# A nanobody against a right-handed beta-helix protein from Lysobacter

The surface covered here is a mixed patch of strands and loops on a right-handed beta helix domain-containing protein from Lysobacter. Exposed aromatic and aliphatic side chains form its greasy middle, with acidic residues and arginines scattered around them. The binder is a nanobody, a single antibody domain that makes contact through three loops (CDR1 to CDR3) and part of its framework.

No molecule described here has been made or tested: structures and binding effects alike are computed predictions.

Target sequence: MRILPFAGLVLTGLLLSHTAHAACDTVLPPQVRSIDAAGTYCLAANRSAPIEVRADNVELDCRGRTLSRPSDSPGFGTGVLLRGDNLTVRNCRFEGWQFSVLAEQFLNVQILNNTFIPEGPAITAYGSDRPEGDGLRVIGNRVLFYGSQNGAEQAIGIWHSPRAVLTNNVVAGFMGHAALQLDRSPDAQLTGNQLLDLNEGGSVGVELIFSPRARVVHNTVMLRRGVNAHGLSGASEATCIENILINAVHSGLEGCVVTRYNVEQINNGD

Starting nanobody: QVQLVESGGGLVQAGGSLRLSCAASGSDESFSIMGWYRQAPGKQRELVAAIISDVNTIYADSVKGRFTLSRDNAKNTVYLQMNSLKPEDTAVYYCNVGDVDEYWGQGTQVTVSS

Here is the predicted structure of the unmutated complex.
């Protein structure tokens, strides 16, 4: 057995087969506004055109590239629109969008490891009310608010999507009503989220509306002092374990039927 | 081919009310986002209110509590009820609908006299 053929093949294959090419079927040109066929798509450059996904079984990997709201699009522009089944958007930066990611009429959508510098809601998802779940996963995203928030009511808002998974997301500097809001989305898993430096006038860290039996585990909610600051609002039958709540002066954890190792701290401001 | 027909503007005294409507025609498509922007003379166009997917409503801070947005999907129409109007609400109000593509109405003048 000759070692040179193995060493040469392995070395050539590893070096030539492609740190740059392995994960992407198609590089999406900067001006193309839609994905109309199944496959894995990636960005090679920053862009200012939005992307509408019009097919099932699509993965968009921006590879750290930025989607910026076009300067000539002052209206409701959406950075990425997801309609369909088995869709993933990952590793994207969204800057200046009124609605950065909108997902509707879907099954099995993953929104993974994106960075948002939005002027409105970063993620809006409207599911189909399937009792077994719509397969929505919002994981590892960073939502960073600077300047105007155009009256956004939520940084991340989820409707009609049972069993949604929101894990390891960061929302910082949001001044609207709720950093995370789930409506008609029972049995959610909210794990390891960091909701930081929230609003001066009475924000909610997590608001649950007709969304019973959430698991709320390992989350951190830090609010600026305010009269109506809520850590967790509207929960029913929730499991609340090892959460850290700072300055939830109106209420900390409401509607938990299981509580274990939660830390609540009110800073006196003095 | 999408056409937006705005109505309901006009002249009103401070403290009064107006109701704007915007009917979309020329498409069977339901729009994910419907709402209103406004532009006063010499100023940039600003968001007034938007409704997303029938569930998420956004209002500019300057109009919260005074304006109410609603939509009628059967008529593909969005409405803006404007109460307690102030002179600073004077502007051309533009209907805006869409998702990744956006469509604009031609604008309707609202004038609030003190």

Numbering runs sequentially along each chain, so it differs from standard antibody schemes.

In the starting model, the binder's Ile33, Leu47 and Ala50 pack on the target's Phe76, and its Ile52 reaches target Phe99 and Leu102. In CDR3, binder Asp99 and Asp101 pair with target Arg83 and Arg33. Each trial below alters the parent, the best design so far, and a variant replaces the parent only if it is predicted to be better.

## Trial 1: p.Ile52Tyr

Ile52, in CDR2, packs on target Phe99 and Leu102. This trial replaces it with tyrosine.

The mutation is predicted to be beneficial, and the variant becomes the parent. Tyr52 keeps both contacts, adds packing on target Thr124 and Tyr126, and hydrogen-bonds to target Glu104. The likely reason is that an aromatic ring with a polar hydroxyl suits a site that is part greasy, part acidic.

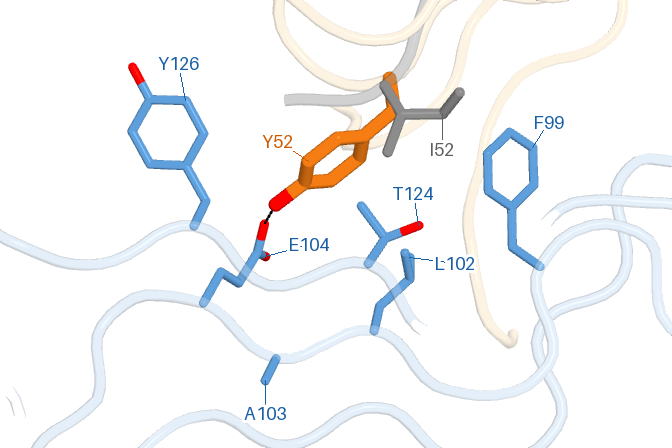
Close-up of p.Ile52Tyr, with the old side chain in gray, the new one in orange and target residues Phe99, Leu102, Glu104, Thr124 and Tyr126 in blue. Throughout, dashed lines are the polar contacts of just the one model drawn; the text goes by what most predictions agree on, which may be fewer bonds.

## Trial 2: p.Gly35Val

Gly35 lies at the end of CDR1 and only grazes target Phe76. Valine gives it a side chain.

Predicted affinity decreases sharply, so the parent stays. Val35 does pack on Phe76, but binder Tyr37, Leu47 and Ala50 all lose their packing on that same residue. The added bulk probably displaces more contact than it supplies.

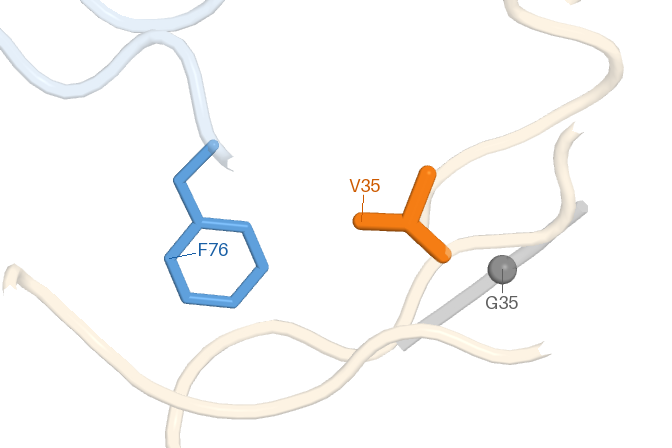
Close-up of p.Gly35Val beside target Phe76.

## Trial 3: p.Gly35Ile + p.Asp101Gln

Gly35 changes again, this time to isoleucine. Alongside it, CDR3 residue Asp101, which forms a salt bridge with target Arg33, becomes glutamine.

The pair is predicted to destabilize the complex severely, and the parent is kept. The model settles on no reliable placement for the variant, so there are no new contacts to interpret. Uncharged glutamine cannot keep the salt bridge, but the shares of the two mutations cannot be separated.

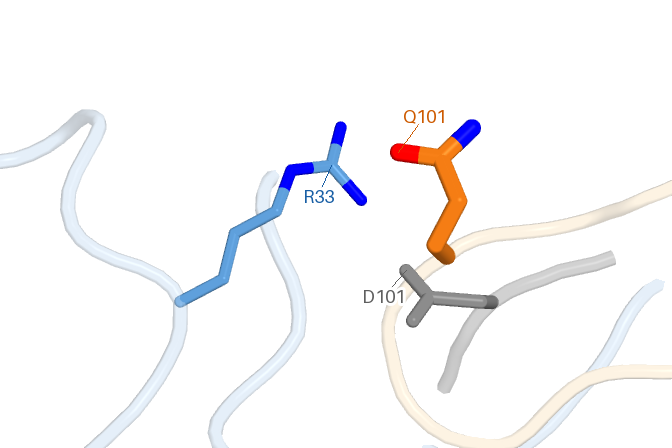
Close-up of p.Asp101Gln near target Arg33.

## Trial 4: p.Ile33Met + p.Asp54Met + p.Val100Asn

Three loops' worth of contacts are involved. Ile33 (CDR1) packs on target Phe76, Phe99 and Leu102. Asp54 (CDR2) lightly touches target Tyr126. Val100 (CDR3) packs on target Pro50, Glu52 and Thr78, while its backbone hydrogen-bonds to target Arg33.

The combination is predicted to be strongly deleterious, leaving the parent in place. Again the binding pose is unreliable. Polar asparagine may suit Val100's packing site poorly, but nothing here isolates that effect.

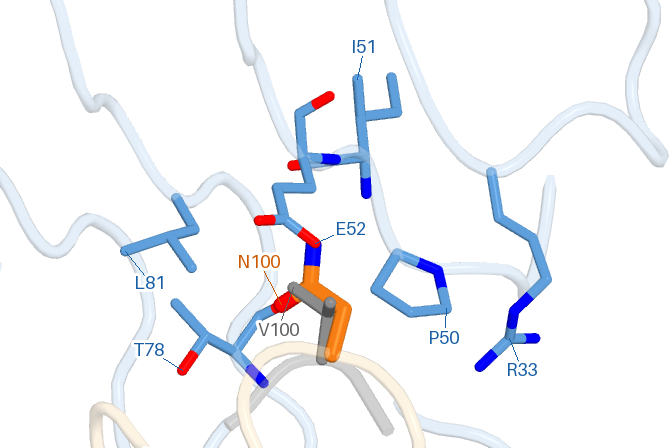
Close-up of p.Val100Asn with target residues Arg33, Pro50, Glu52, Thr78 and Leu81.

## Trial 5: p.Tyr52Phe + p.Asn56Met

Tyr52 packs on target Phe99, Leu102, Thr124 and Tyr126 and hydrogen-bonds to target Glu104. Its CDR2 neighbor Asn56 hydrogen-bonds to target Thr124 and Gln154 and packs on target Trp159. Both become less polar.

The pair is predicted to be neutral, and the parent stays. Phe52 gives up the Glu104 bond and the Phe99 packing, whereas Met56 gains packing on Phe99 and Pro121 and keeps Trp159. Added nonpolar contact may offset the lost hydrogen bonds.

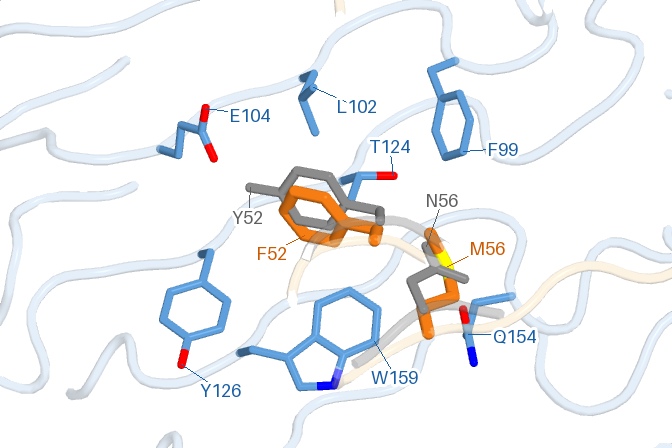
Close-up of p.Tyr52Phe and p.Asn56Met among target residues Phe99, Glu104, Thr124, Gln154 and Trp159.

## Trial 6: p.Ile33Tyr + p.Asp99Trp

Ile33 again starts from its packing on target Phe76, Phe99 and Leu102. Asp99, in CDR3, packs on target Leu81 and forms a salt bridge with target Arg83.

Together these mutations are predicted to weaken binding greatly; the parent is unchanged. Trp99 spreads over several target residues, including Pro50, Glu52 and Leu81, but the salt bridge is gone. Tyr33 retains only Phe99. More contact at one position evidently does not make up for the losses, though which mutation does the greater harm is unknown.

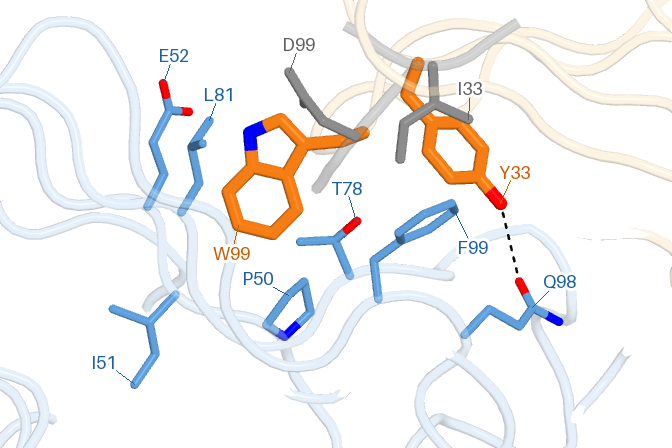
Close-up of p.Ile33Tyr and p.Asp99Trp with target residues Pro50, Glu52, Leu81 and Phe99.

## Trial 7: p.Ser32Ala + p.Glu102Gln

Ser32, in CDR1, hydrogen-bonds to target Arg83 and Glu104. Glu102, in CDR3, hydrogen-bonds to target Ser73. The first loses its hydroxyl and the second its charge.

This double mutant is predicted to stabilize the complex and becomes the parent. Ala32 makes only slight contact, while Gln102 packs on target Gly75 and hydrogen-bonds to the backbone of target Phe76. The new Gln102 contacts may help, but the contacts do not show why losing Ser32's bonds is tolerated.

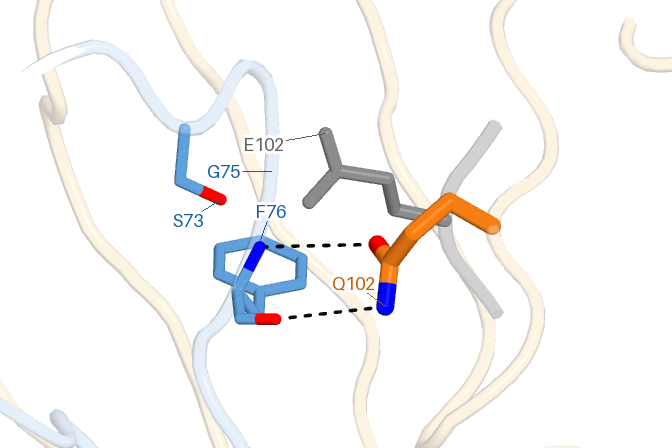
Close-up of p.Glu102Gln near target Ser73, Gly75 and Phe76.

## Trial 8: p.Ala50Val

Ala50 sits at the start of CDR2 and packs on target Phe76. Valine is slightly larger and equally nonpolar.

Predicted affinity is essentially unchanged, so the parent remains. Val50 adds packing on target Phe99, but binder Tyr37 loses its packing on Phe76 and its hydrogen bond to target Gln98. The gain and losses plausibly cancel.

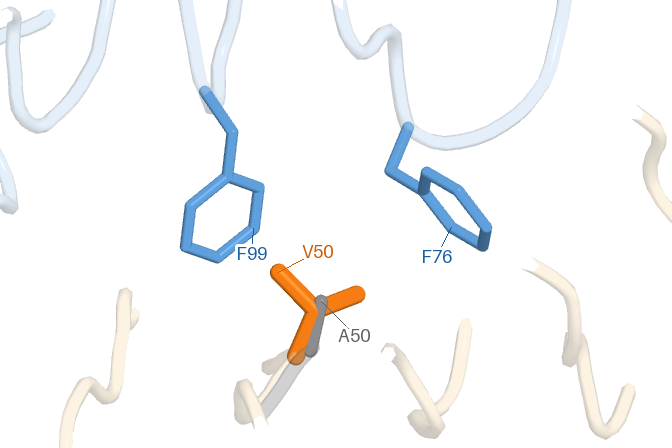
Close-up of p.Ala50Val against target Phe76 and Phe99.

## Trial 9: p.Asn96Ile

Asn96, in CDR3, packs on target Phe76 and hydrogen-bonds to its backbone. Isoleucine trades that polar group for a greasy one.

The mutation is predicted to be neutral, and the parent is retained. Ile96 still packs on Phe76 and now also on target Gly75. This extra nonpolar contact may compensate for the missing hydrogen bond.

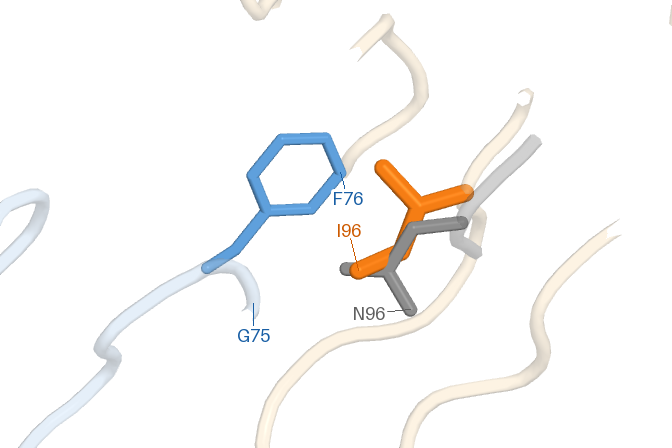
Close-up of p.Asn96Ile beside target Gly75 and Phe76.

## Trial 10: p.Gly35Asn + p.Ala50Ser

Gly35 grazes target Phe76, and Ala50 packs on it. Both positions now receive polar side chains.

The pair is predicted to be severely deleterious, so the parent carries on. No trustworthy pose emerges. Polar groups are a doubtful match for the aromatic Phe76, although the separate effects remain unknown.

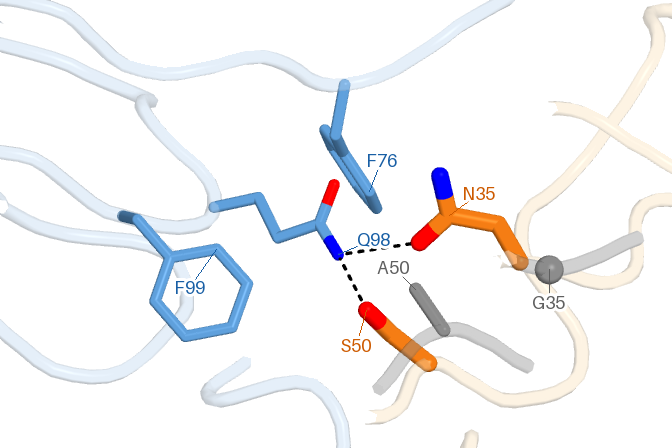
Close-up of p.Gly35Asn and p.Ala50Ser near target Phe76, Gln98 and Phe99.

## Trial 11: p.Tyr52His

Tyr52 still packs on target Phe99, Leu102, Thr124 and Tyr126 and hydrogen-bonds to Glu104. Histidine is a smaller, more polar ring.

Predicted affinity decreases, and the parent holds. His52 keeps the Glu104 bond and the packing on Leu102 and Thr124, but loses Phe99 and Tyr126. The reduced aromatic contact is the likely cost.

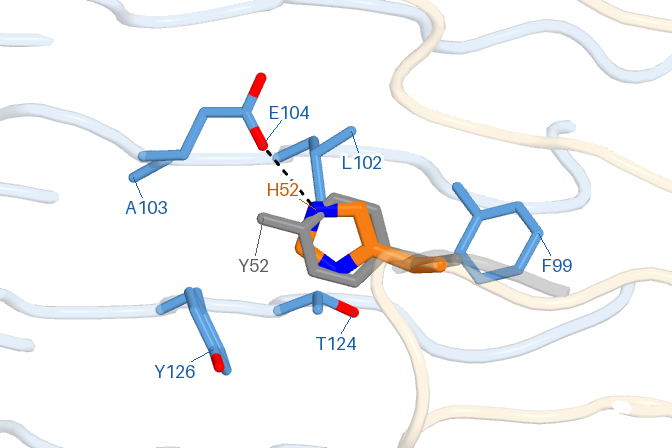
Close-up of p.Tyr52His with target residues Phe99, Leu102, Glu104, Thr124 and Tyr126.

## Trial 12: p.Tyr52Trp + p.Asp101Tyr

Tyr52 has the contacts just described. Asp101 forms its salt bridge with target Arg33 but also lies close to target Glu52, which carries the same charge.

The combination is predicted to destabilize the complex strongly, and the parent is kept. Trp52 retains the packing but not the hydrogen bond to Glu104, and Tyr101 merely brushes Arg33. Loss of the salt bridge is a plausible contributor, not an isolated cause.

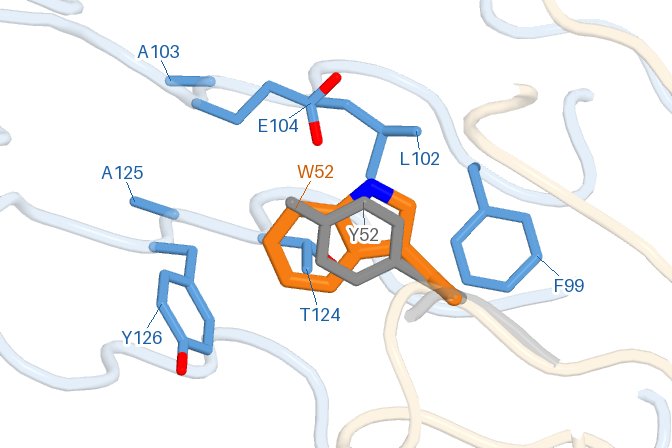
Close-up of p.Tyr52Trp with target residues Phe99, Leu102, Glu104, Thr124 and Tyr126.

## Trial 13: p.Ile33Lys + p.Asn96Met

Ile33 packs on target Phe76, Phe99 and Leu102; Asn96 packs on Phe76 and hydrogen-bonds to its backbone.

The pair is predicted to be highly deleterious, leaving the parent as before. Lys33 loses Phe99 but hydrogen-bonds to target Thr78, and Met96 keeps only its packing on Phe76. Since isoleucine at 96 is predicted to be neutral without that backbone bond, the charge placed among greasy residues at 33 is the likelier problem.

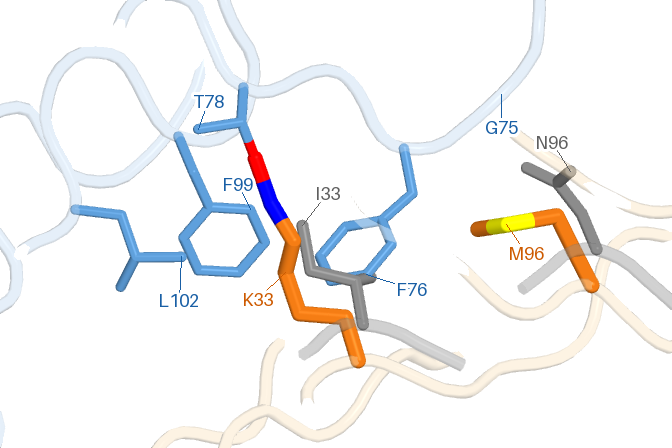
Close-up of p.Ile33Lys and p.Asn96Met with target residues Phe76, Thr78, Phe99 and Leu102.

## Trial 14: p.Asn56Ile + p.Asp99Asn

Asn56 packs on target Phe99 and Trp159 and hydrogen-bonds to Thr124. Asp99 pairs with target Arg83 and packs on Leu81, but sits near the like-charged target Glu52.

The double mutation is predicted to be beneficial, and it is carried forward as the parent. Ile56 contacts target Gln154 through a backbone hydrogen bond, and Asn99 forms backbone hydrogen bonds with target Thr78. Removing the charge at 99 may relieve repulsion from Glu52, though it also costs the salt bridge.

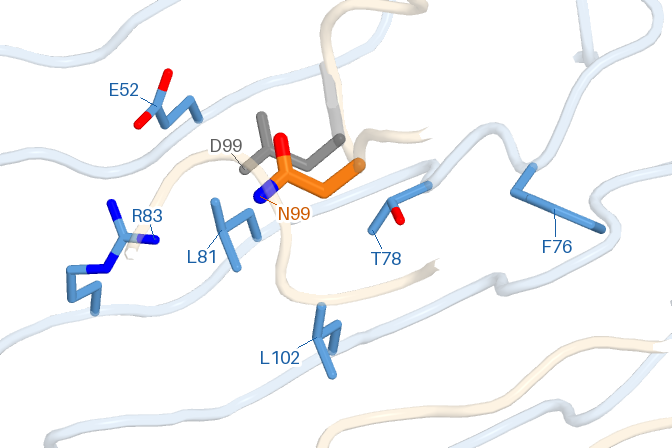
Close-up of p.Asp99Asn with target residues Glu52, Thr78, Leu81 and Arg83.

## Trial 15: p.Val100Tyr

Val100 packs on target Pro50 and Glu52, and its backbone hydrogen-bonds to target Arg33. Tyrosine is larger and aromatic.

The mutation is predicted to be deleterious, so the parent stays. Tyr100 packs on Arg33 and Glu52 but loses Pro50 and the backbone bond. The larger side chain probably fits less well here.

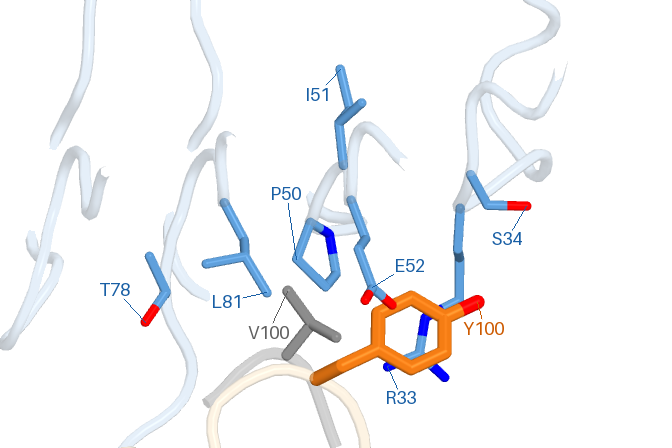
Close-up of p.Val100Tyr among target residues Arg33, Pro50, Glu52 and Leu81.

## Trial 16: p.Ile33Phe + p.Tyr52Arg

Ile33 packs on target Phe76 and Phe99 in this parent. Tyr52 packs on Leu102, Thr124 and Tyr126 and hydrogen-bonds to Glu104.

Predicted affinity falls steeply, and the parent is retained. Phe33 holds only Phe76, while Arg52 packs on Phe99 and makes no contact with acidic Glu104. The shrunken set of contacts fits the result without assigning blame to either mutation.

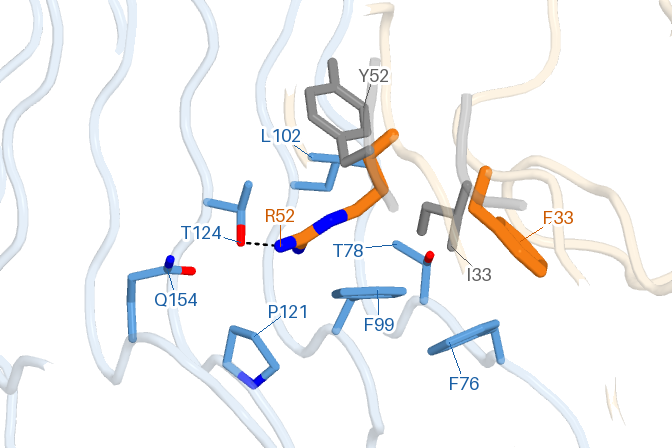
Close-up of p.Ile33Phe and p.Tyr52Arg with target residues Phe76, Phe99, Leu102 and Thr124.

## Trial 17: p.Tyr52Glu + p.Asp54Glu + p.Tyr59Thr

All three lie in CDR2. Tyr52 has the contacts listed in the previous trial, Asp54 hydrogen-bonds to target Tyr126, and Tyr59 shares a backbone-to-backbone hydrogen bond with target Gly151.

The set is predicted to stabilize the complex and becomes the parent. Glu52 hydrogen-bonds to Thr124 and packs on Leu102 and Trp159, despite lying near like-charged Glu104. Glu54 keeps its Tyr126 bond, and Thr59 adds one to target Glu153. These polar contacts may help, but they do not explain why an acid is tolerated at 52.

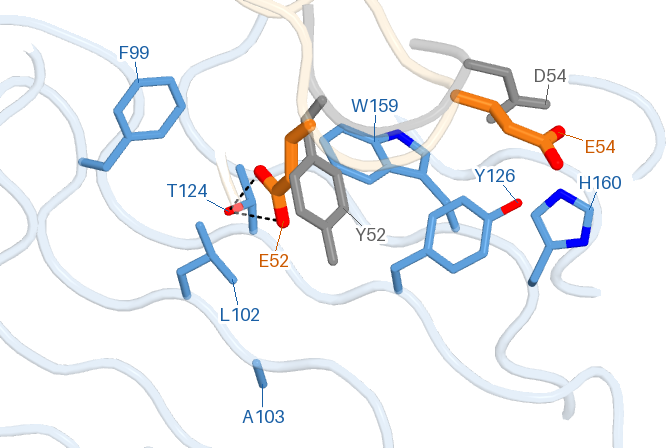
Close-up of p.Tyr52Glu and p.Asp54Glu with target residues Leu102, Thr124, Tyr126 and Trp159.

## The final design

The last parent is the overall best, with a large predicted improvement over the starting nanobody. It carries p.Ser32Ala, p.Ile52Glu, p.Asp54Glu, p.Asn56Ile, p.Tyr59Thr, p.Asp99Asn and p.Glu102Gln.

Final nanobody: QVQLVESGGGLVQAGGSLRLSCAASGSDESFAIMGWYRQAPGKQRELVAAIESEVITITADSVKGRFTLSRDNAKNTVYLQMNSLKPEDTAVYYCNVGNVDQYWGQGTQVTVSS

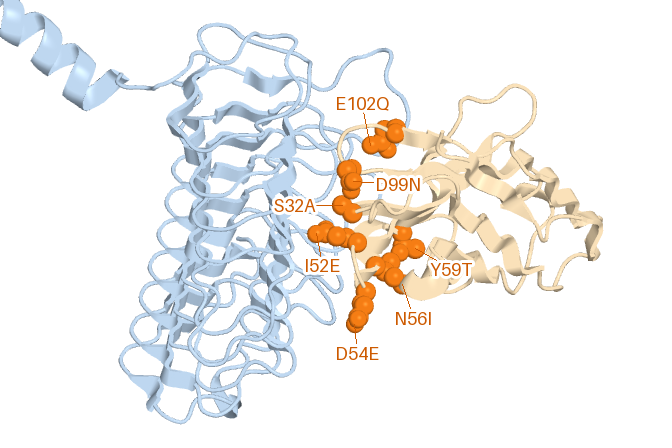
The whole final complex, with the target in pale blue, the binder in pale orange and the side chains that differ from the start as orange spheres.

## What this target wants from a binder

The predictions favor a compact, greasy center against target Phe76, Phe99 and Leu102. Binder position 35 should stay glycine: valine alone is strongly unfavorable, and isoleucine and asparagine appear only in failing combinations. Ile33 is best kept, since methionine, tyrosine, lysine and phenylalanine all accompany large predicted losses, though none was tried alone. Position 50 accepts alanine or valine, and position 96 accepts asparagine or isoleucine.

In CDR3, a modest nonpolar Val100 is favored over tyrosine. Asp101 is worth keeping for its salt bridge with target Arg33, although its replacements were never isolated. Asparagine at 99 and glutamine at 102 belong to improved combinations, which hints that fewer acids are needed there.

Position 52 resists a simple rule. Tyrosine beats isoleucine and histidine, yet glutamate succeeds as part of a set. Nearby, an acid at 54 can hydrogen-bond to target Tyr126, threonine at 59 can reach target Glu153, and position 56 tolerates nonpolar side chains. What to avoid is bulk at 35, charge at 33, and any swap that adds contact in one place by giving up several others.